Scientist: The target is the sulfurtransferase TusA from Alphaproteobacteria.

Target sequence: MTPNDTLDACGLLCPLPVLKLRKRLKSLEVGALVALYADDPAAVIDVPHFCAESGHELISSSDEAGVQTYLIRKTG

Starting binder: SSEAELRKLARKIAKKMKIKRAIRRWRRILKKLGYSPKEVEEDLRIVKSLLAHRAYIVAAKYVSSPADKRRLKRLMYAYVMAQQ

A model of the two together, with the target as the first chain:
Amino acid sequence: MTPNDTLDACGLLCPLPVLKLRKRLKSLEVGALVALYADDPAAVIDVPHFCAESGHELISSSDEAGVQTYLIRKTG
Amino acid sequence: SSEAELRKLARKIAKKMKIKRAIRRWRRILKKLGYSPKEVEEDLRIVKSLLAHRAYIVAAKYVSSPADKRRLKRLMYAYVMAQQ
């Protein structure tokens, strides 16, 4: 899947990656795909929880060389 | 486990993880970064939700019943969201 938007949150401590993601998602259309990059280990817990609570779809997550990549779809 | 016992557990774990201190620190940071008082409160609500979830994960290790875990989750969220 190719993201419509990318958001680099590497170097940011939690909860900042989630706060940036939330603000970006507010400006996007329903159905938009966002790739979020993060490297704070706490994001592994925070990002899925935010998606579950907000209703946005967490399509995939991965970790390569300490950089996490999350693909999120904005829902309703 | 009784509701009183679960509430005590939630408070104990949240105190051990210094949740109140973390909320105060993030409130100060968000005030300096926020655009308006309303936006600061919206951001802080997310911060509290994330902190409550982490504290619930820790506390849930001491509870075996799914019903008690659901009750613990509600009590943890209520406690953390009420913090200044």

Colleague: All structures and outcomes here come from a prediction model's assessment of the interface, and none is confirmed by experiment.

Scientist: What does L50F do to the binder?

Colleague: It is predicted to bind worse, so the starting design remains the current lead. Leucine rests against target V18, D46 and H49. Phenylalanine also reaches target P15 and F50, but binder S49 loses its backbone hydrogen bond to target H49. The larger ring may nudge the helix out of place, which added contacts need not repay.

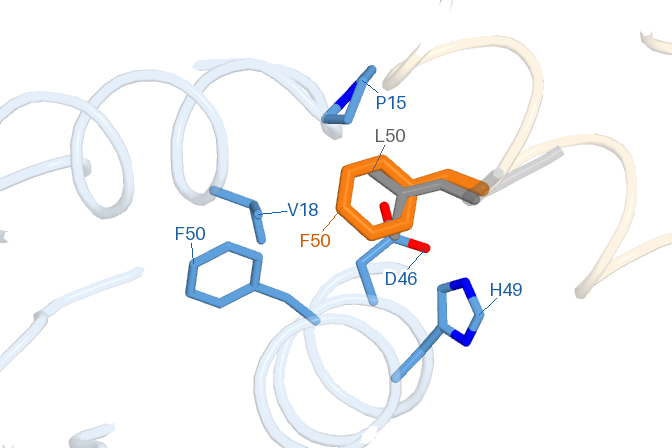
L50F beside target P15, V18, D46, H49 and F50, with the old side chain gray, the new one orange and target residues blue. In every panel, a dashed line is a polar contact in that particular model; a bond that most other predictions lack is treated as absent in the text.

Scientist: How about E42D, also on helix 3?

Colleague: Predicted affinity is about unchanged, and E42 stays. The shorter aspartate loses the salt bridge to target K26 and only grazes target R22, while binder R54 and I57 gain contact with target I45. Either the bridge matters little or those gains offset it.

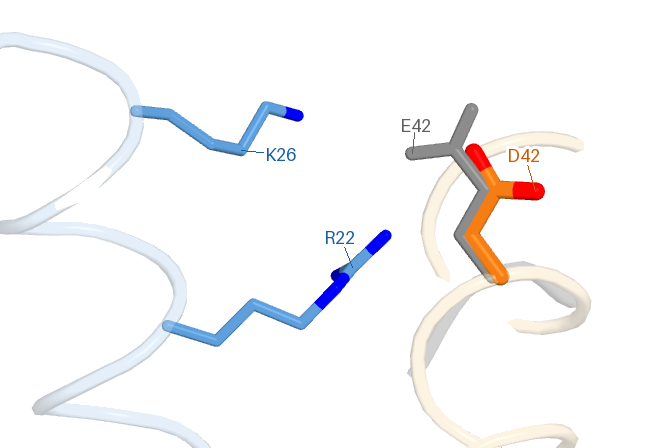
E42D with target R22 and K26.

Scientist: And I46V?

Colleague: That mutant is superior by the score and becomes the current lead. Valine is one carbon smaller and, like isoleucine, sits against target L19 and R22. It may fit more comfortably, but the unchanged contacts don't explain the gain.

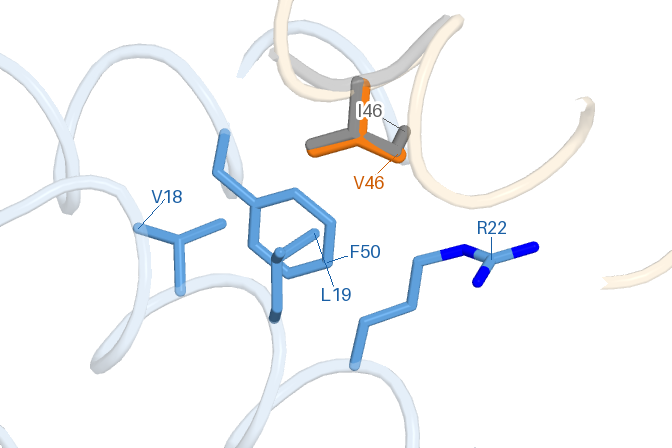
I46V among target V18, L19, R22 and F50.

Scientist: What happens with S49K?

Colleague: Predicted affinity falls sharply, so serine stays. In the current lead, S49 hydrogen-bonds to target H49 and E53 and also has a backbone hydrogen bond to that histidine. Lysine trades all this for a salt bridge to target E53, and binder L50 loses contact with target P15. A flexible charged side chain seems a poor replacement for those close polar contacts.

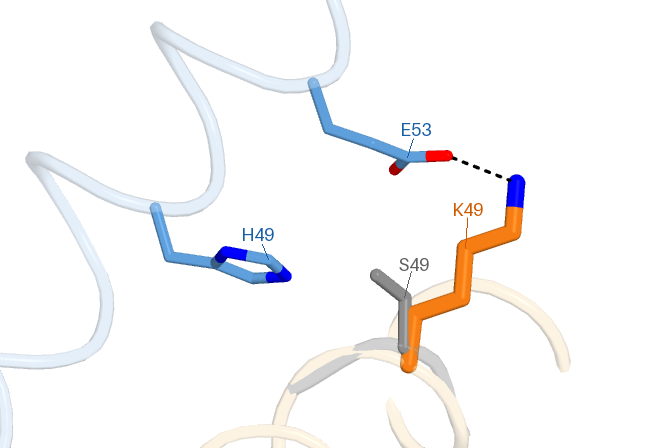
S49K facing target H49 and E53.

Scientist: What about H53N, a turn further along?

Colleague: It is predicted to bind better and joins I46V in the current lead. Both histidine and asparagine lie against target H49. A smaller polar side chain may be easier to accommodate beside that ring, though the contacts show no clear cause.

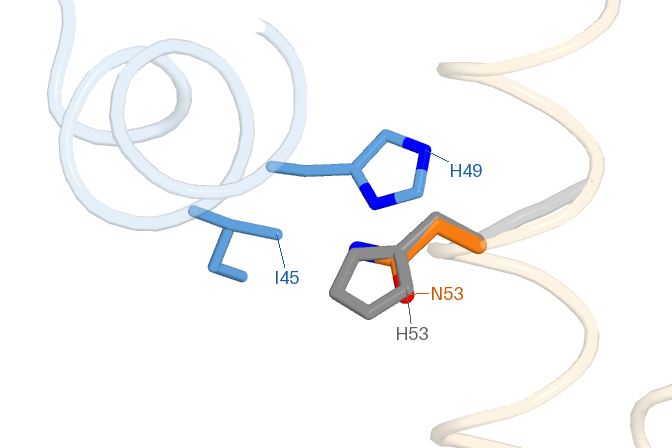
H53N near target I45 and H49.

Scientist: How does I57L compare?

Colleague: It is about level by the score, and I57 is kept. Either isomer only brushes target I45, so the branching probably matters little here.

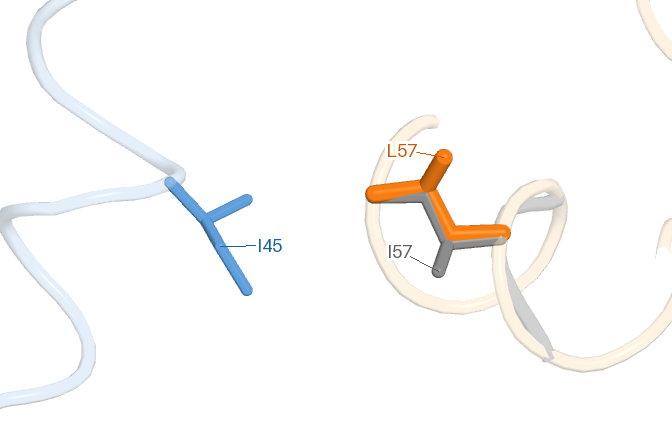
I57L next to target I45.

Scientist: And the pair D43N+Y77M?

Colleague: Predicted affinity rises, and both substitutions enter the current lead. N43 still touches target L19 but gives up aspartate's salt bridge to target R22, and binder V46 also loses contact with that arginine. On helix 4, Y77 leans on and hydrogen-bonds to target H49, whereas methionine just skims target H49 and E53. These losses don't account for the improvement, and neither substitution can be credited alone.

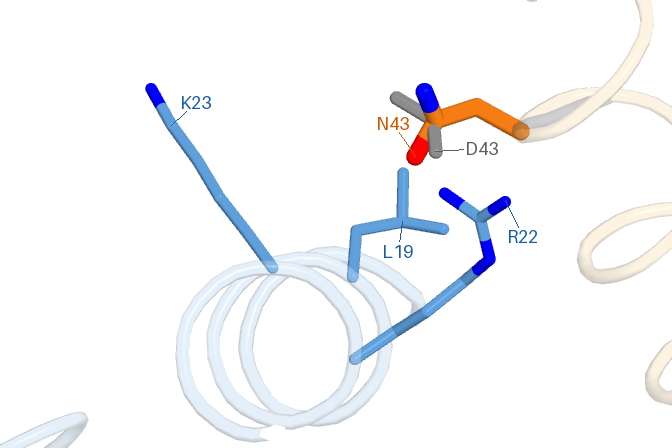
D43N with target L19, R22 and K23.

Scientist: What does S49H give?

Colleague: A mutant inferior by the score, which is set aside. The new histidine keeps the backbone hydrogen bond to target H49, but its side chain bonds to target E53 in place of H49. Binder N43 also gains a hydrogen bond to target R22. As with lysine, serine's side-chain bond to the target histidine appears hard to replace.

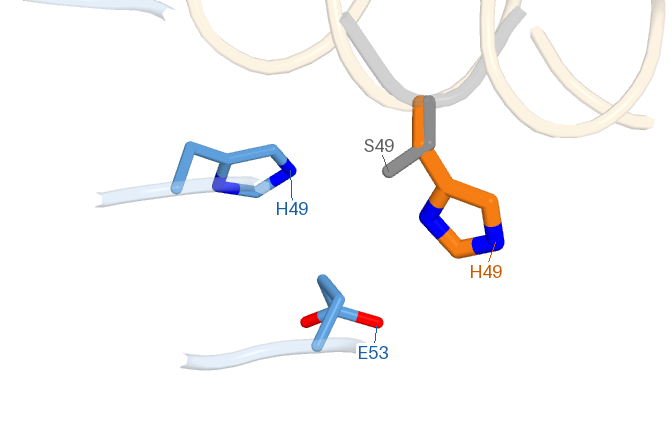
Binder S49H beside target H49 and E53.

Scientist: On helix 2, how does W26F fare?

Colleague: It is predicted to bind worse, so tryptophan remains. W26 spans target P15 and L16, while the smaller phenylalanine reaches only P15. Binder N43 and V46 pick up contacts with target R22, apparently too little to make up for the lost hydrophobic coverage.

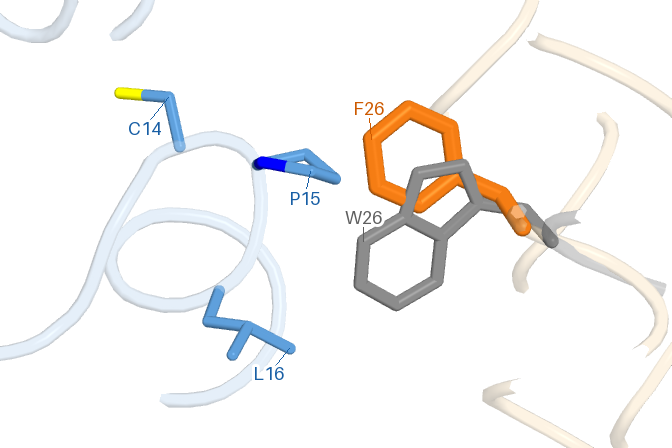
W26F near target C14, P15 and L16.

Scientist: What about V47F+N53L?

Colleague: Predicted affinity falls steeply, and neither is kept. V47 nestles against target P15 and L19, but phenylalanine retains only P15. Leucine at binder position 53 keeps asparagine's contact with target H49 and adds target I45. The ring may be too bulky for valine's place, although either substitution could be responsible.

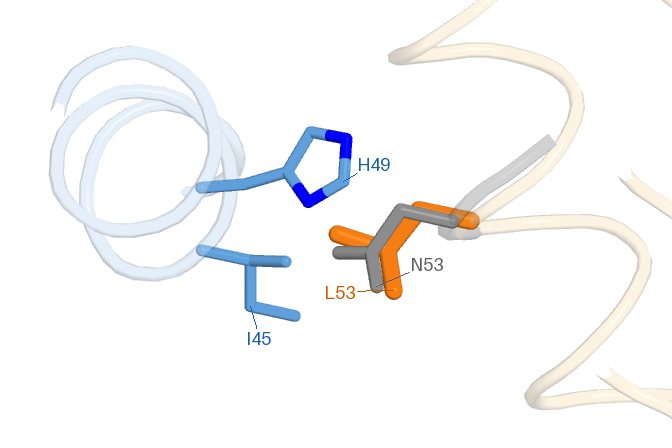
N53L with target I45 and H49.

Scientist: And L50A?

Colleague: It is far inferior by the score, so leucine stays. In the current lead, L50 covers target P15, V18 and D46, and alanine reaches just P15. Target H49 also loses its backbone hydrogen bond with binder S49 and its contact with binder N53. New salt bridges from binder E39 to target R22 and K26 don't rescue it. Together with L50F, this suggests that leucine's size helps seat the helix.

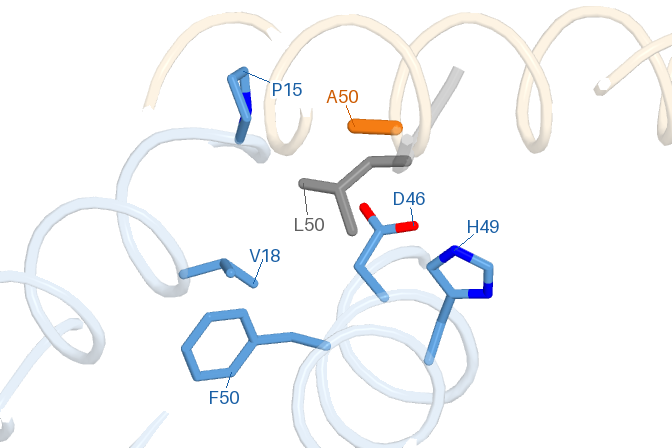
L50A among target P15, V18, D46, H49 and F50.

Scientist: How does N43K do?

Colleague: It is predicted to bind much worse and is dropped. Asparagine lies against target L19, but the lysine mutant cannot be placed reliably on the target, so its contacts are unknown. Repulsion from the nearby target R22 and K23 is a plausible cause.

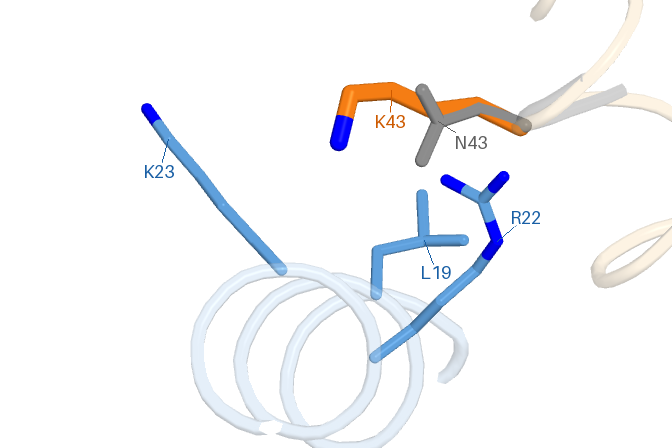
N43K laid onto the earlier design's pose, with target L19, R22 and K23.

Scientist: What is the effect of M77G?

Colleague: Predicted affinity holds roughly steady, and the current lead keeps M77. Methionine's glancing contacts with target H49 and E53 give way to no consistent contact with glycine, suggesting that this side chain contributes little to the interface.

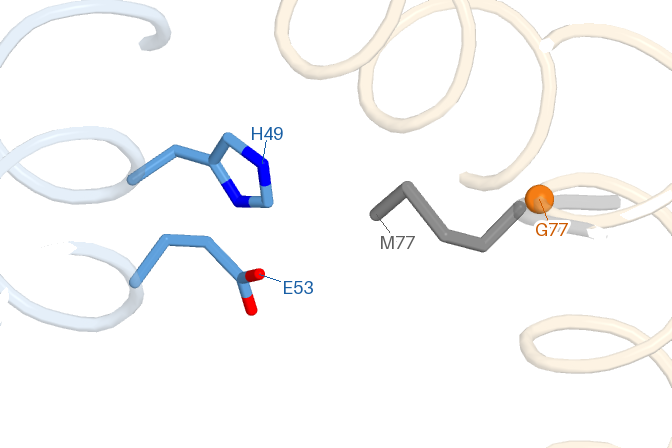
M77G near target H49 and E53.

Scientist: And S49A+R54V together?

Colleague: That mutant is far inferior by the score, and both are discarded. Alanine preserves the backbone hydrogen bond to target H49 but has no hydroxyl for the side-chain bond. Valine loses arginine's salt bridge to target D46 and scarcely reaches target I45 and D46. Both polar losses could matter, and their shares cannot be separated.

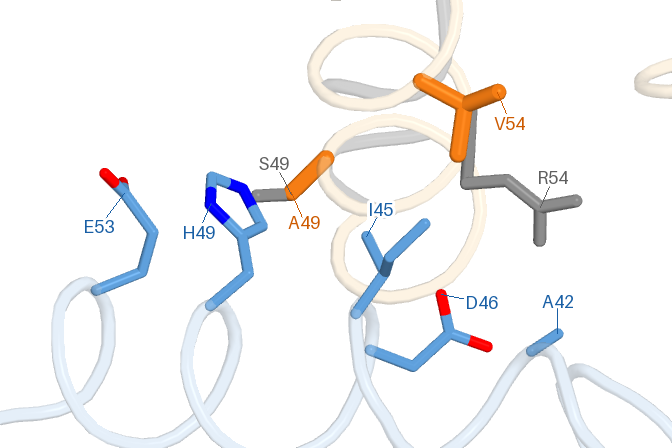
S49A+R54V with target A42, I45, D46, H49 and E53.

Scientist: What comes of L30R on helix 2?

Colleague: Predicted affinity falls, so L30 is retained. Leucine only lightly touches target L19, and arginine finds no lasting partner. Nearby, binder W26 shifts from target L16 to L19, binder V47 loses target L19, and binder V46 trades target F50 for R22. The leucine may therefore help position the residues that do meet the target.

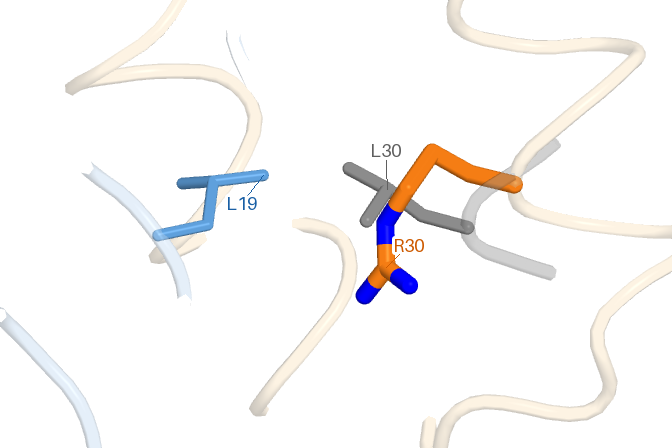
L30R beside target L19.

Scientist: How about L50R+K73Y?

Colleague: It is predicted to bind far worse, leaving the current lead unchanged. Beforehand, L50 fits against target P15, V18 and D46, while K73 on helix 4 grazes target H49. The mutant has no dependable modelled arrangement from which to read contacts. Putting a charge in leucine's largely nonpolar site is a likely problem, but the tyrosine's effect is not isolated.

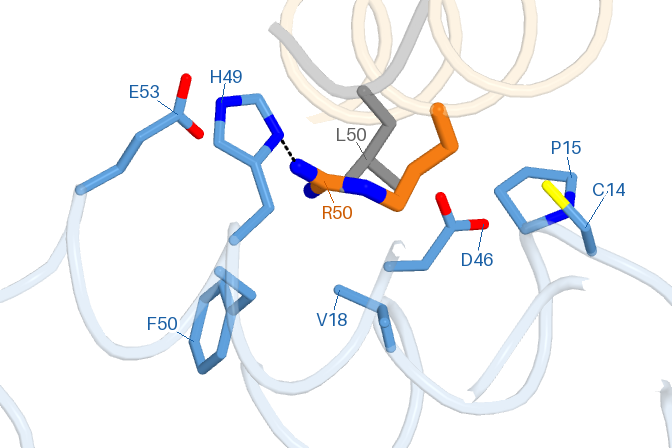
L50R among target C14, P15, V18, D46, H49, F50 and E53.

Scientist: Which design ranks best overall?

Colleague: The one carrying D43N+I46V+H53N+Y77M. It is predicted to bind far better than the start, and its interface is modelled with confidence.

Its sequence: SSEAELRKLARKIAKKMKIKRAIRRWRRILKKLGYSPKEVEENLRVVKSLLANRAYIVAAKYVSSPADKRRLKRLMMAYVMAQQ

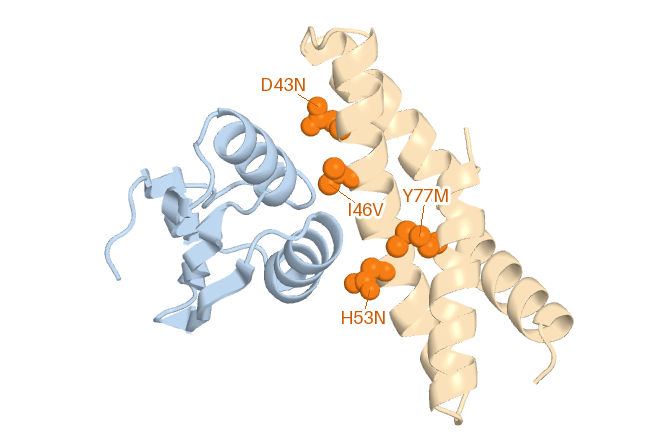
The whole final complex, with the target pale blue, the binder pale orange and side chains that differ from the start as orange spheres.

Scientist: So what does this target want from a binder?

Colleague: The predictions favor closely fitted hydrophobic side chains over target P15, L16, V18, L19 and F50. Binder helix 3 supplies most of them, with leucine at 50 and valines at 46 and 47. Helix 2 adds a broad tryptophan ring at 26, apparently supported by L30.

Beside that patch, they favor compact polar residues around target H49: serine at binder position 49 for its hydrogen bonds, and asparagine at 53. The best design also pairs binder R54 with target D46 and has a neutral asparagine at 43, though the support for R54, for V47 and for N43 over aspartate comes from paired substitutions. Binder positions 42, 57 and 77 tolerate the changes examined.

The predictions argue against phenylalanine or alanine at binder position 50, larger side chains at 49, a smaller ring at 26, and positive charge at 30, 43 and probably 50. Extra contacts or a new salt bridge are no guarantee of better predicted binding, especially when they come at the cost of the hydrophobic fit or serine's bonds to target H49.